Mutating a nanobody against a bacterial conjugal transfer protein

The target, a bacterial conjugal transfer protein: MPVHLPPDLNQTRAVCIEAASARYQVPAALIRAVIRQENGCGKRGATNKNGTTDLGCMQINSSHLPWLRGYGITATLVQNDDCLNIQLGAYLLRRSLDAGPDFWRGVGGYNSGTYSAKKEAVNKHYRMQVWDHLVNIWQGR

The starting binder, a 115-residue nanobody: EVQLVESGGGLVQTGDSLRLSCAASGSTVPFYLAAWFRQAPGKQRELVARVSDSGDTKYADFAKVRFTISRDTAKQTVYLQMSSLRPEDTAVYYCAVLTRRSDYWGQGTQVTVSS

Here is the predicted structure of the unmutated complex.
Amino acid sequence: MPVHLPPDLNQTRAVCIEAASARYQVPAALIRAVIRQENGCGKRGATNKNGTTDLGCMQINSSHLPWLRGYGITATLVQNDDCLNIQLGAYLLRRSLDAGPDFWRGVGGYNSGTYSAKKEAVNKHYRMQVWDHLVNIWQGR
Amino acid sequence: EVQLVESGGGLVQTGDSLRLSCAASGSTVPFYLAAWFRQAPGKQRELVARVSDSGDTKYADFAKVRFTISRDTAKQTVYLQMSSLRPEDTAVYYCAVLTRRSDYWGQGTQVTVSS
């Protein structure tokens, strides 16, 4: 049960975050921090330089749509069903955490993908933003 | 389930030092980010300091000179060394940690600084 409903989270999203946290063993506060960083809840997908789009609360990249369609999951569902979106984002975040050379570079990999030394600057920018969001969430902000 | 325990609080005089500790009860658990917060009556909780698993630290402005956050990686214990304490440092001090699966909070330890 959420104790507090900040402007970027509603009661439905809070329940979905806790469920995704439990299912994928990702800290709920980290999921919330990524949602704040991505800032995609209720917004149309943005087009990336490579022609893909990022969908919904956790900004699920459209490159995932081919395999998602095999499960009956459409772009419309990913964009508009917050709970589905958050489940997918938590799954991808768990994979990124496990693939990274360390925990926080795994967090950065949610944005920049497979880690390499060439990606350090982009990875660091993202993980530091997520870090700040997480501390703000801990403060009740 | 992880339960954090803060310790080291108490009543001290202006100018004194205290070291706060925060650790999981029963067993060690790796922390990827740890932070100390404080909350005085009628005020909002505020960050004091934070430390990452790589040892990177960051402090609130009021803490930069007088407080030091550190961790003992073998014990997975987080410390806050507070020096030159002042009455305005009176608050309940809380630790929070991020582990692989979850974040956890301690119950808080009271620090009271008298004139």

The site is a largely helical surface where the target's F103, W104, W131, L134, V135 and W138 lie alongside its polar D132 and Q139, with Q25 and P27 in a loop. The nanobody meets it with its three CDR loops and part of its framework. Numbering runs sequentially along each chain and follows no antibody scheme. All structures and outcomes here are computed predictions, untested by experiment.

Each trial mutates the binder and is compared with the working design, the best so far.

Problem 1. Is binding predicted to be better after S102→I in CDR3, or not?

Solution. Not. It is predicted to be worse, and the starting design stays. Serine and isoleucine both only graze the target's P27, so the added hydrophobic bulk finds little to cover. Elsewhere, the binder's R45 and R100 lose hydrogen bonds to the target's W138 and R94, respectively, which may contribute.

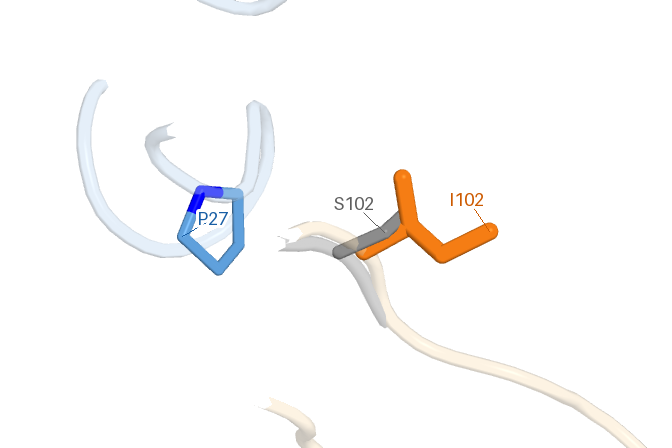
S102→I beside the target's P27, with the old side chain gray, the new one orange and target residues blue. Dashes in these pictures mark polar contacts in a single prediction; some don't hold up in repeat predictions, and the text doesn't count them.

Problem 2. Evaluate L98→A in CDR3: is the predicted binder better, worse or equivalent?

Solution. A far worse binder in the model, so leucine stays. It reaches the target's P27, F103, W104, L134 and W138, whereas alanine keeps only W138. The binder's S52 and D53 pick up contacts around the target's F103 and W104, but these apparently cannot replace a side chain that fills a hydrophobic hollow.

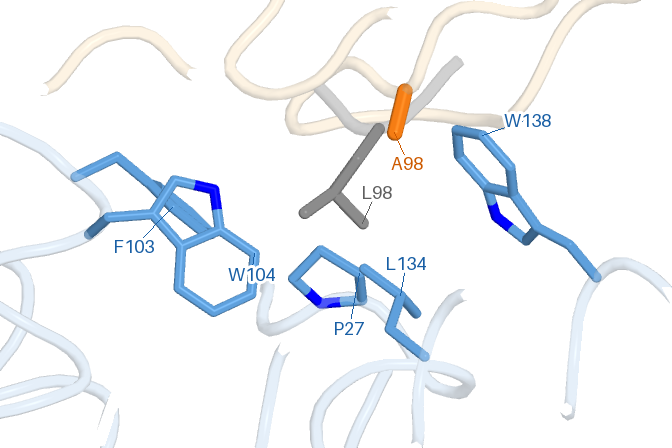
L98→A with the target's P27, F103, W104, L134 and W138.

Problem 3. Up, down or flat: how does L33→F in CDR1 affect predicted binding?

Solution. Up, and F33 joins the working design. Leucine lies against the target's W104, W131 and W138. Phenylalanine keeps these and adds L134 and V135, so its broad ring probably fills this nonpolar patch more completely. The binder's R100 again loses its hydrogen bond to the target's R94, so that loss alone need not sink a design.

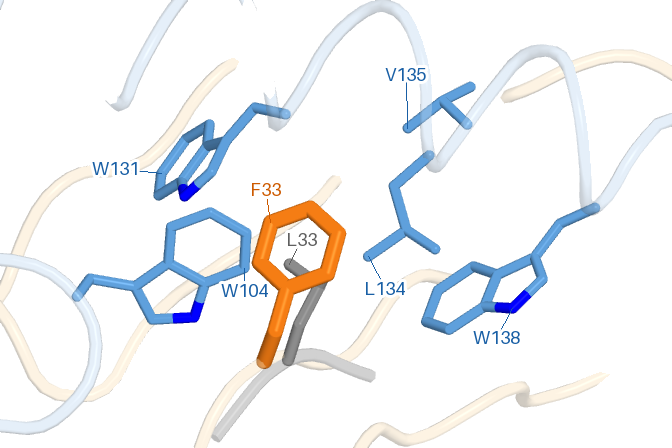
L33→F with the target's W104, W131, L134, V135 and W138.

Problem 4. Is binding expected to improve after D103→W in CDR3, or not?

Solution. Not. It is expected to be far worse, and aspartate is kept. Aspartate both touches the target's W138 and hydrogen-bonds to it. Tryptophan contacts the target's A29, L134 and W138 but gives up that bond. The binder's L98 also loses the target's W104 and L134, and its R100 loses a salt bridge to the target's D98, suggesting that the bulky ring disturbs CDR3.

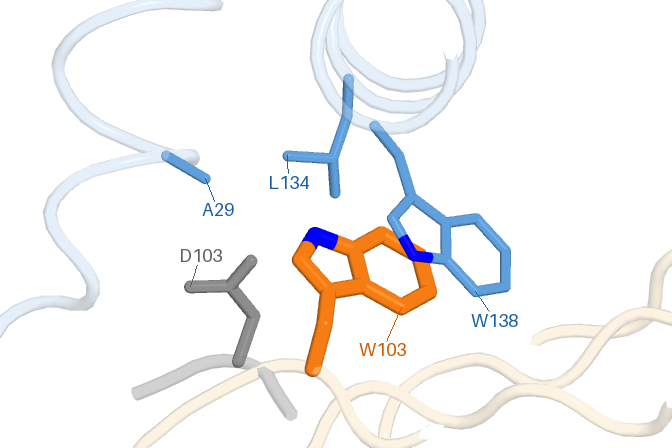
D103→W with the target's A29, L134 and W138.

Problem 5. Does R101→S in CDR3 give a better, worse or equivalent binder in the model?

Solution. A better predicted binder, and S101 is carried forward alongside F33. Serine still touches the target's Q25 but lacks arginine's hydrogen bond to it, while the binder's R100 regains its backbone hydrogen bond to the target's R94. A smaller, uncharged residue may let the loop settle, though the contacts do not clearly explain the gain.

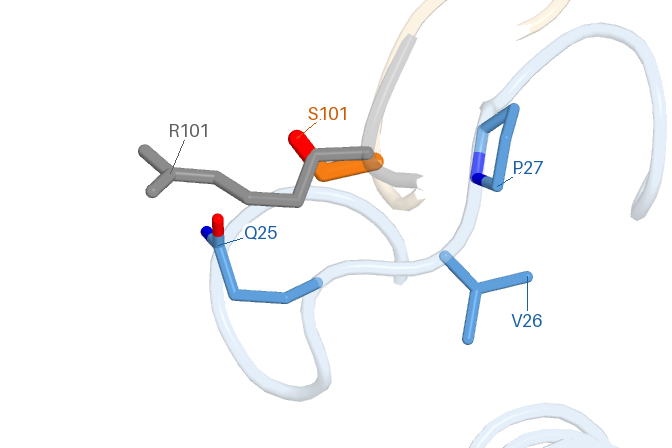
R101→S with the target's Q25, V26 and P27.

Problem 6. Does Y32→P in CDR1 send predicted binding up, down or leave it flat?

Solution. Down, by a large margin, so tyrosine remains. It rests against the target's F103 and makes a backbone hydrogen bond to the target's W104. Proline, which has no backbone NH and restricts the loop's shape, only brushes W104. Next door, the binder's F33 loses the target's L134, V135 and W138 and meets M128 instead, so position 32 seems to help seat its neighbor.

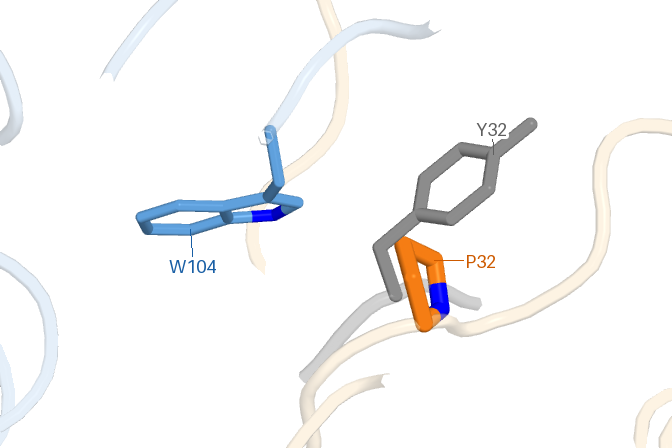
Y32→P near the target's W104, with the old binder overlaid on the new pose.

Problem 7. After S52→Y in CDR2, is computed binding better, or not?

Solution. Not better; it is computed to be about the same, and serine stays. Serine touches the target's W104, whereas tyrosine lies against the target's M128, W131 and D132 and hydrogen-bonds to D132. The binder shifts, however, and its Y32 loses hold of the target's F103 and W104. The gains and losses appear to cancel.

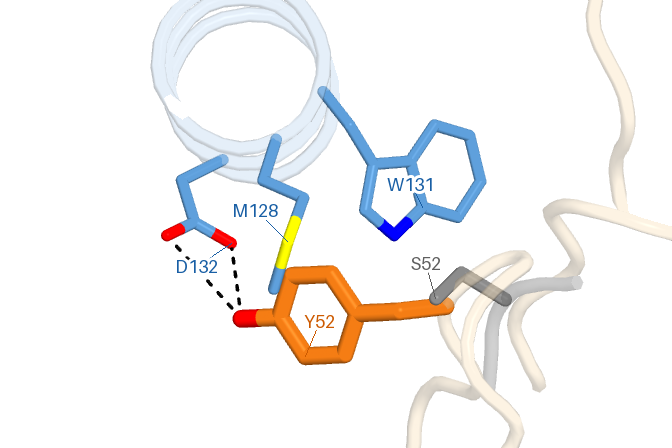
S52→Y with the target's M128, W131 and D132, the old binder overlaid on the new pose.

Problem 8. Evaluate T57→W in CDR2: better, worse or equivalent predicted binding?

Solution. About equivalent in the model, and the mutation is not adopted. Both threonine and tryptophan merely skim the target's W131. The position probably lies too near the rim for a large ring to bury useful surface.

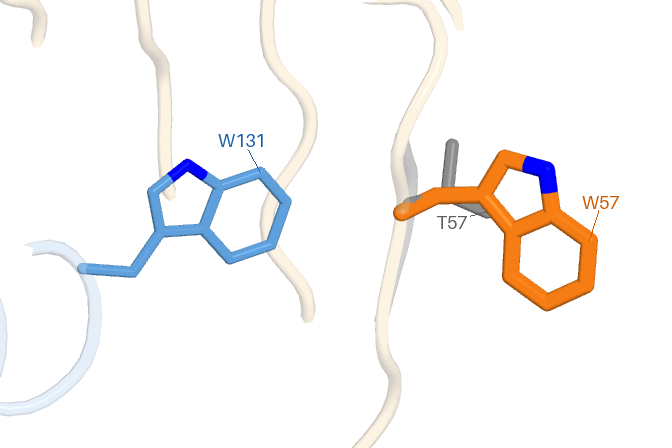
T57→W beside the target's W131.

Problem 9. Up, down or flat: what does L98→A do to predicted binding now that the binder carries F33 and S101?

Solution. Far down, so leucine stays. Alanine again keeps the target's W138 but loses P27, F103, W104 and L134. The larger ring at binder position 33 shares several of these partners, yet it evidently cannot stand in for L98.

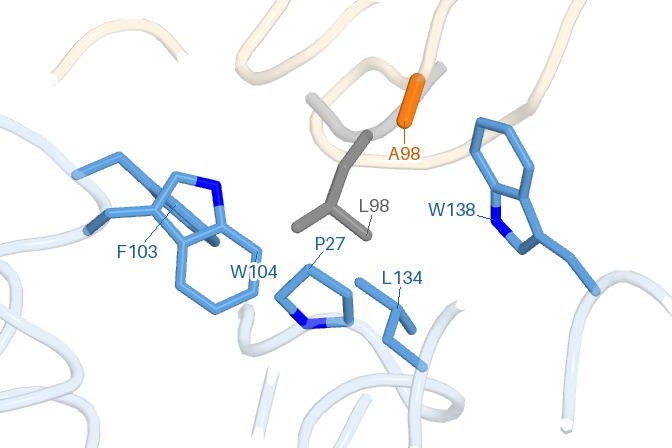
L98→A with the target's P27, F103, W104, L134 and W138.

Problem 10. Is binding predicted to be better after Y32→A in CDR1, or not?

Solution. Not. The prediction is worse, and tyrosine is retained. Alanine loses the contact with the target's F103 and the backbone hydrogen bond to its W104, and the binder's F33 again slips off the target's L134, V135 and W138. Since alanine has an ordinary backbone, the side chain itself probably helps hold CDR1 in place.

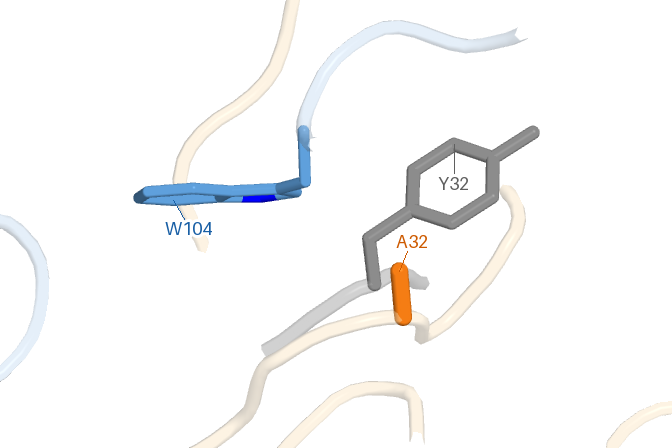
Y32→A near the target's W104, with the old binder overlaid on the new pose.

Problem 11. Evaluate A96→Y at the base of CDR3: is the modelled binder better, worse or equivalent?

Solution. A worse predicted binder, so alanine stays. Either residue touches the target's W138, but with tyrosine present the binder's F33 and A35 both lose that tryptophan. The ring likely crowds a spot that is already snug.

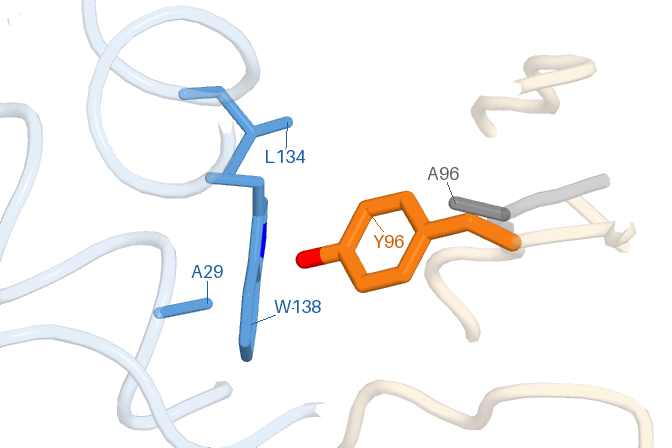
A96→Y with the target's A29, L134 and W138.

Problem 12. Up, down or flat: how does A96→L affect computed binding?

Solution. Down, and far down, leaving the working design unchanged. Leucine touches the target's W138 as alanine does, but the binder's A35 loses W138 and its F33 loses the target's L134 and V135. Crowding is again plausible, although the contacts do not show why leucine fares worse than the larger tyrosine.

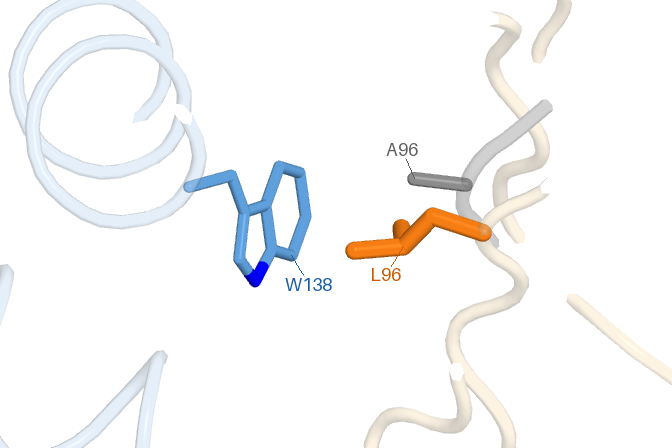
A96→L beside the target's W138.

Problem 13. With S101 now in the binder, is predicted binding better after D103→W, or not?

Solution. Not. It is predicted to be far worse, and aspartate stays. The model cannot place this variant reliably, so no new contacts can be read from it. The result fits the earlier inference that a small hydrogen-bonding group suits this spot beside the target's W138 better than a bulky ring.

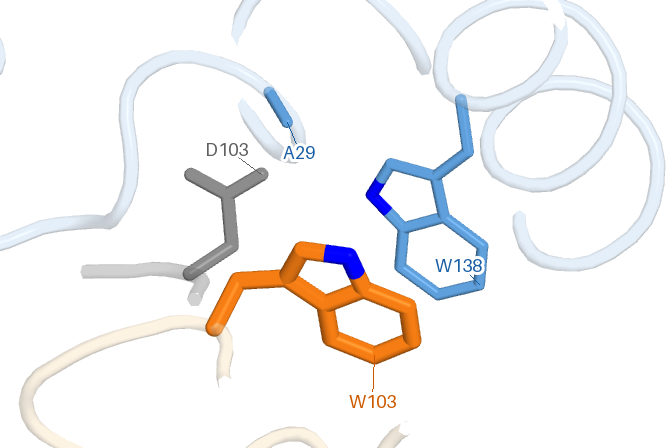
D103→W with the target's A29 and W138.

Problem 14. Evaluate Y32→L in CDR1: better, worse or equivalent in the prediction?

Solution. A better predicted binder, and L32 enters the working design. Leucine preserves tyrosine's contact with the target's F103 and its backbone hydrogen bond to W104, and it also nestles against W104. The binder's R45 regains its hydrogen bond to the backbone of the target's W138, although its R50 loses a salt bridge to the target's D132. Together with proline and alanine, this suggests that the position needs a substantial hydrophobic side chain, which need not be aromatic.

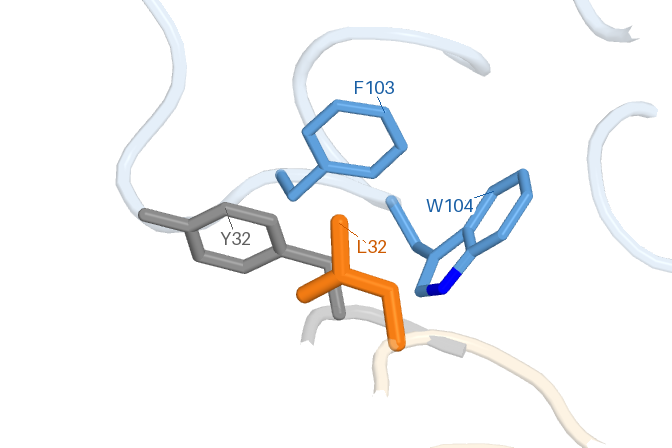
Y32→L with the target's F103 and W104.

Problem 15. Does A96→S move predicted binding up, down or leave it flat?

Solution. About flat, so alanine is kept. Serine touches the target's W138 just as alanine does. After tyrosine and leucine, this suggests that small size matters more here than polarity.

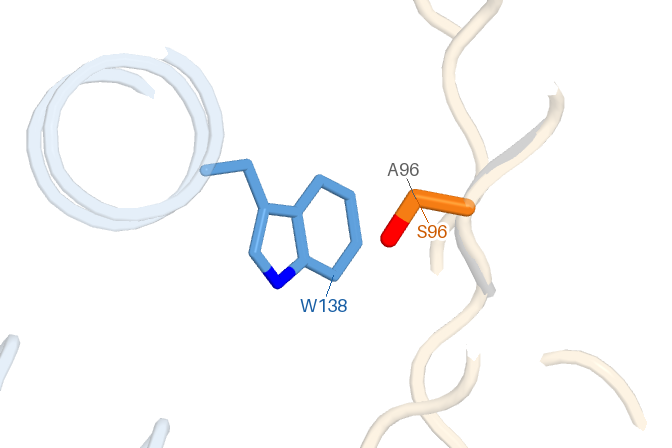
A96→S beside the target's W138.

The best design overall carries Y32→L, L33→F and R101→S. It is predicted to bind far better than the start, and its interface is modelled with confidence.

Final sequence: EVQLVESGGGLVQTGDSLRLSCAASGSTVPFLFAAWFRQAPGKQRELVARVSDSGDTKYADFAKVRFTISRDTAKQTVYLQMSSLRPEDTAVYYCAVLTRSSDYWGQGTQVTVSS

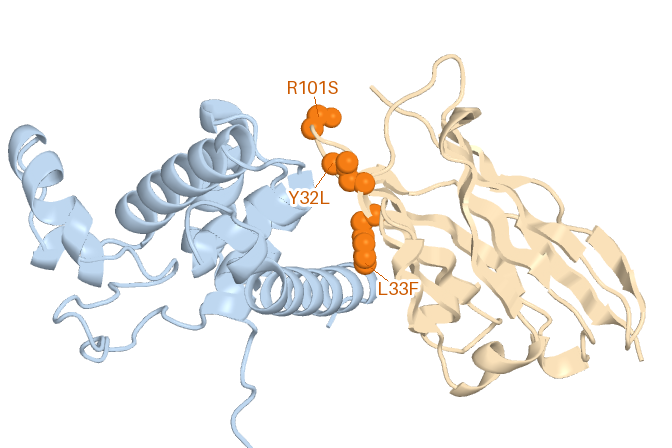
The final complex, with the target pale blue, the binder pale orange and the side chains that differ from the start as orange spheres.

The predictions favor a binder that fits the target's hydrophobic patch closely. Leucine at binder position 32 engages the target's F103 and W104, phenylalanine at 33 spans W104, W131, L134, V135 and W138, and leucine at 98 fills the space among P27, W104, L134 and W138. The target's W138 is further surrounded by the binder's A35, F37, A96, D103 and W105. Here the predictions favor a small residue at 96 and a hydrogen-bonding aspartate at 103. At the edge, they prefer serine to arginine at binder position 101.

They disfavor alanine at binder positions 32 and 98, proline at 32, and added bulk at 96, 102 and 103, while large aromatics at 52 and 57 bring no clear gain. Against this target, a new side chain appears to help when it adds contact without unseating its neighbors.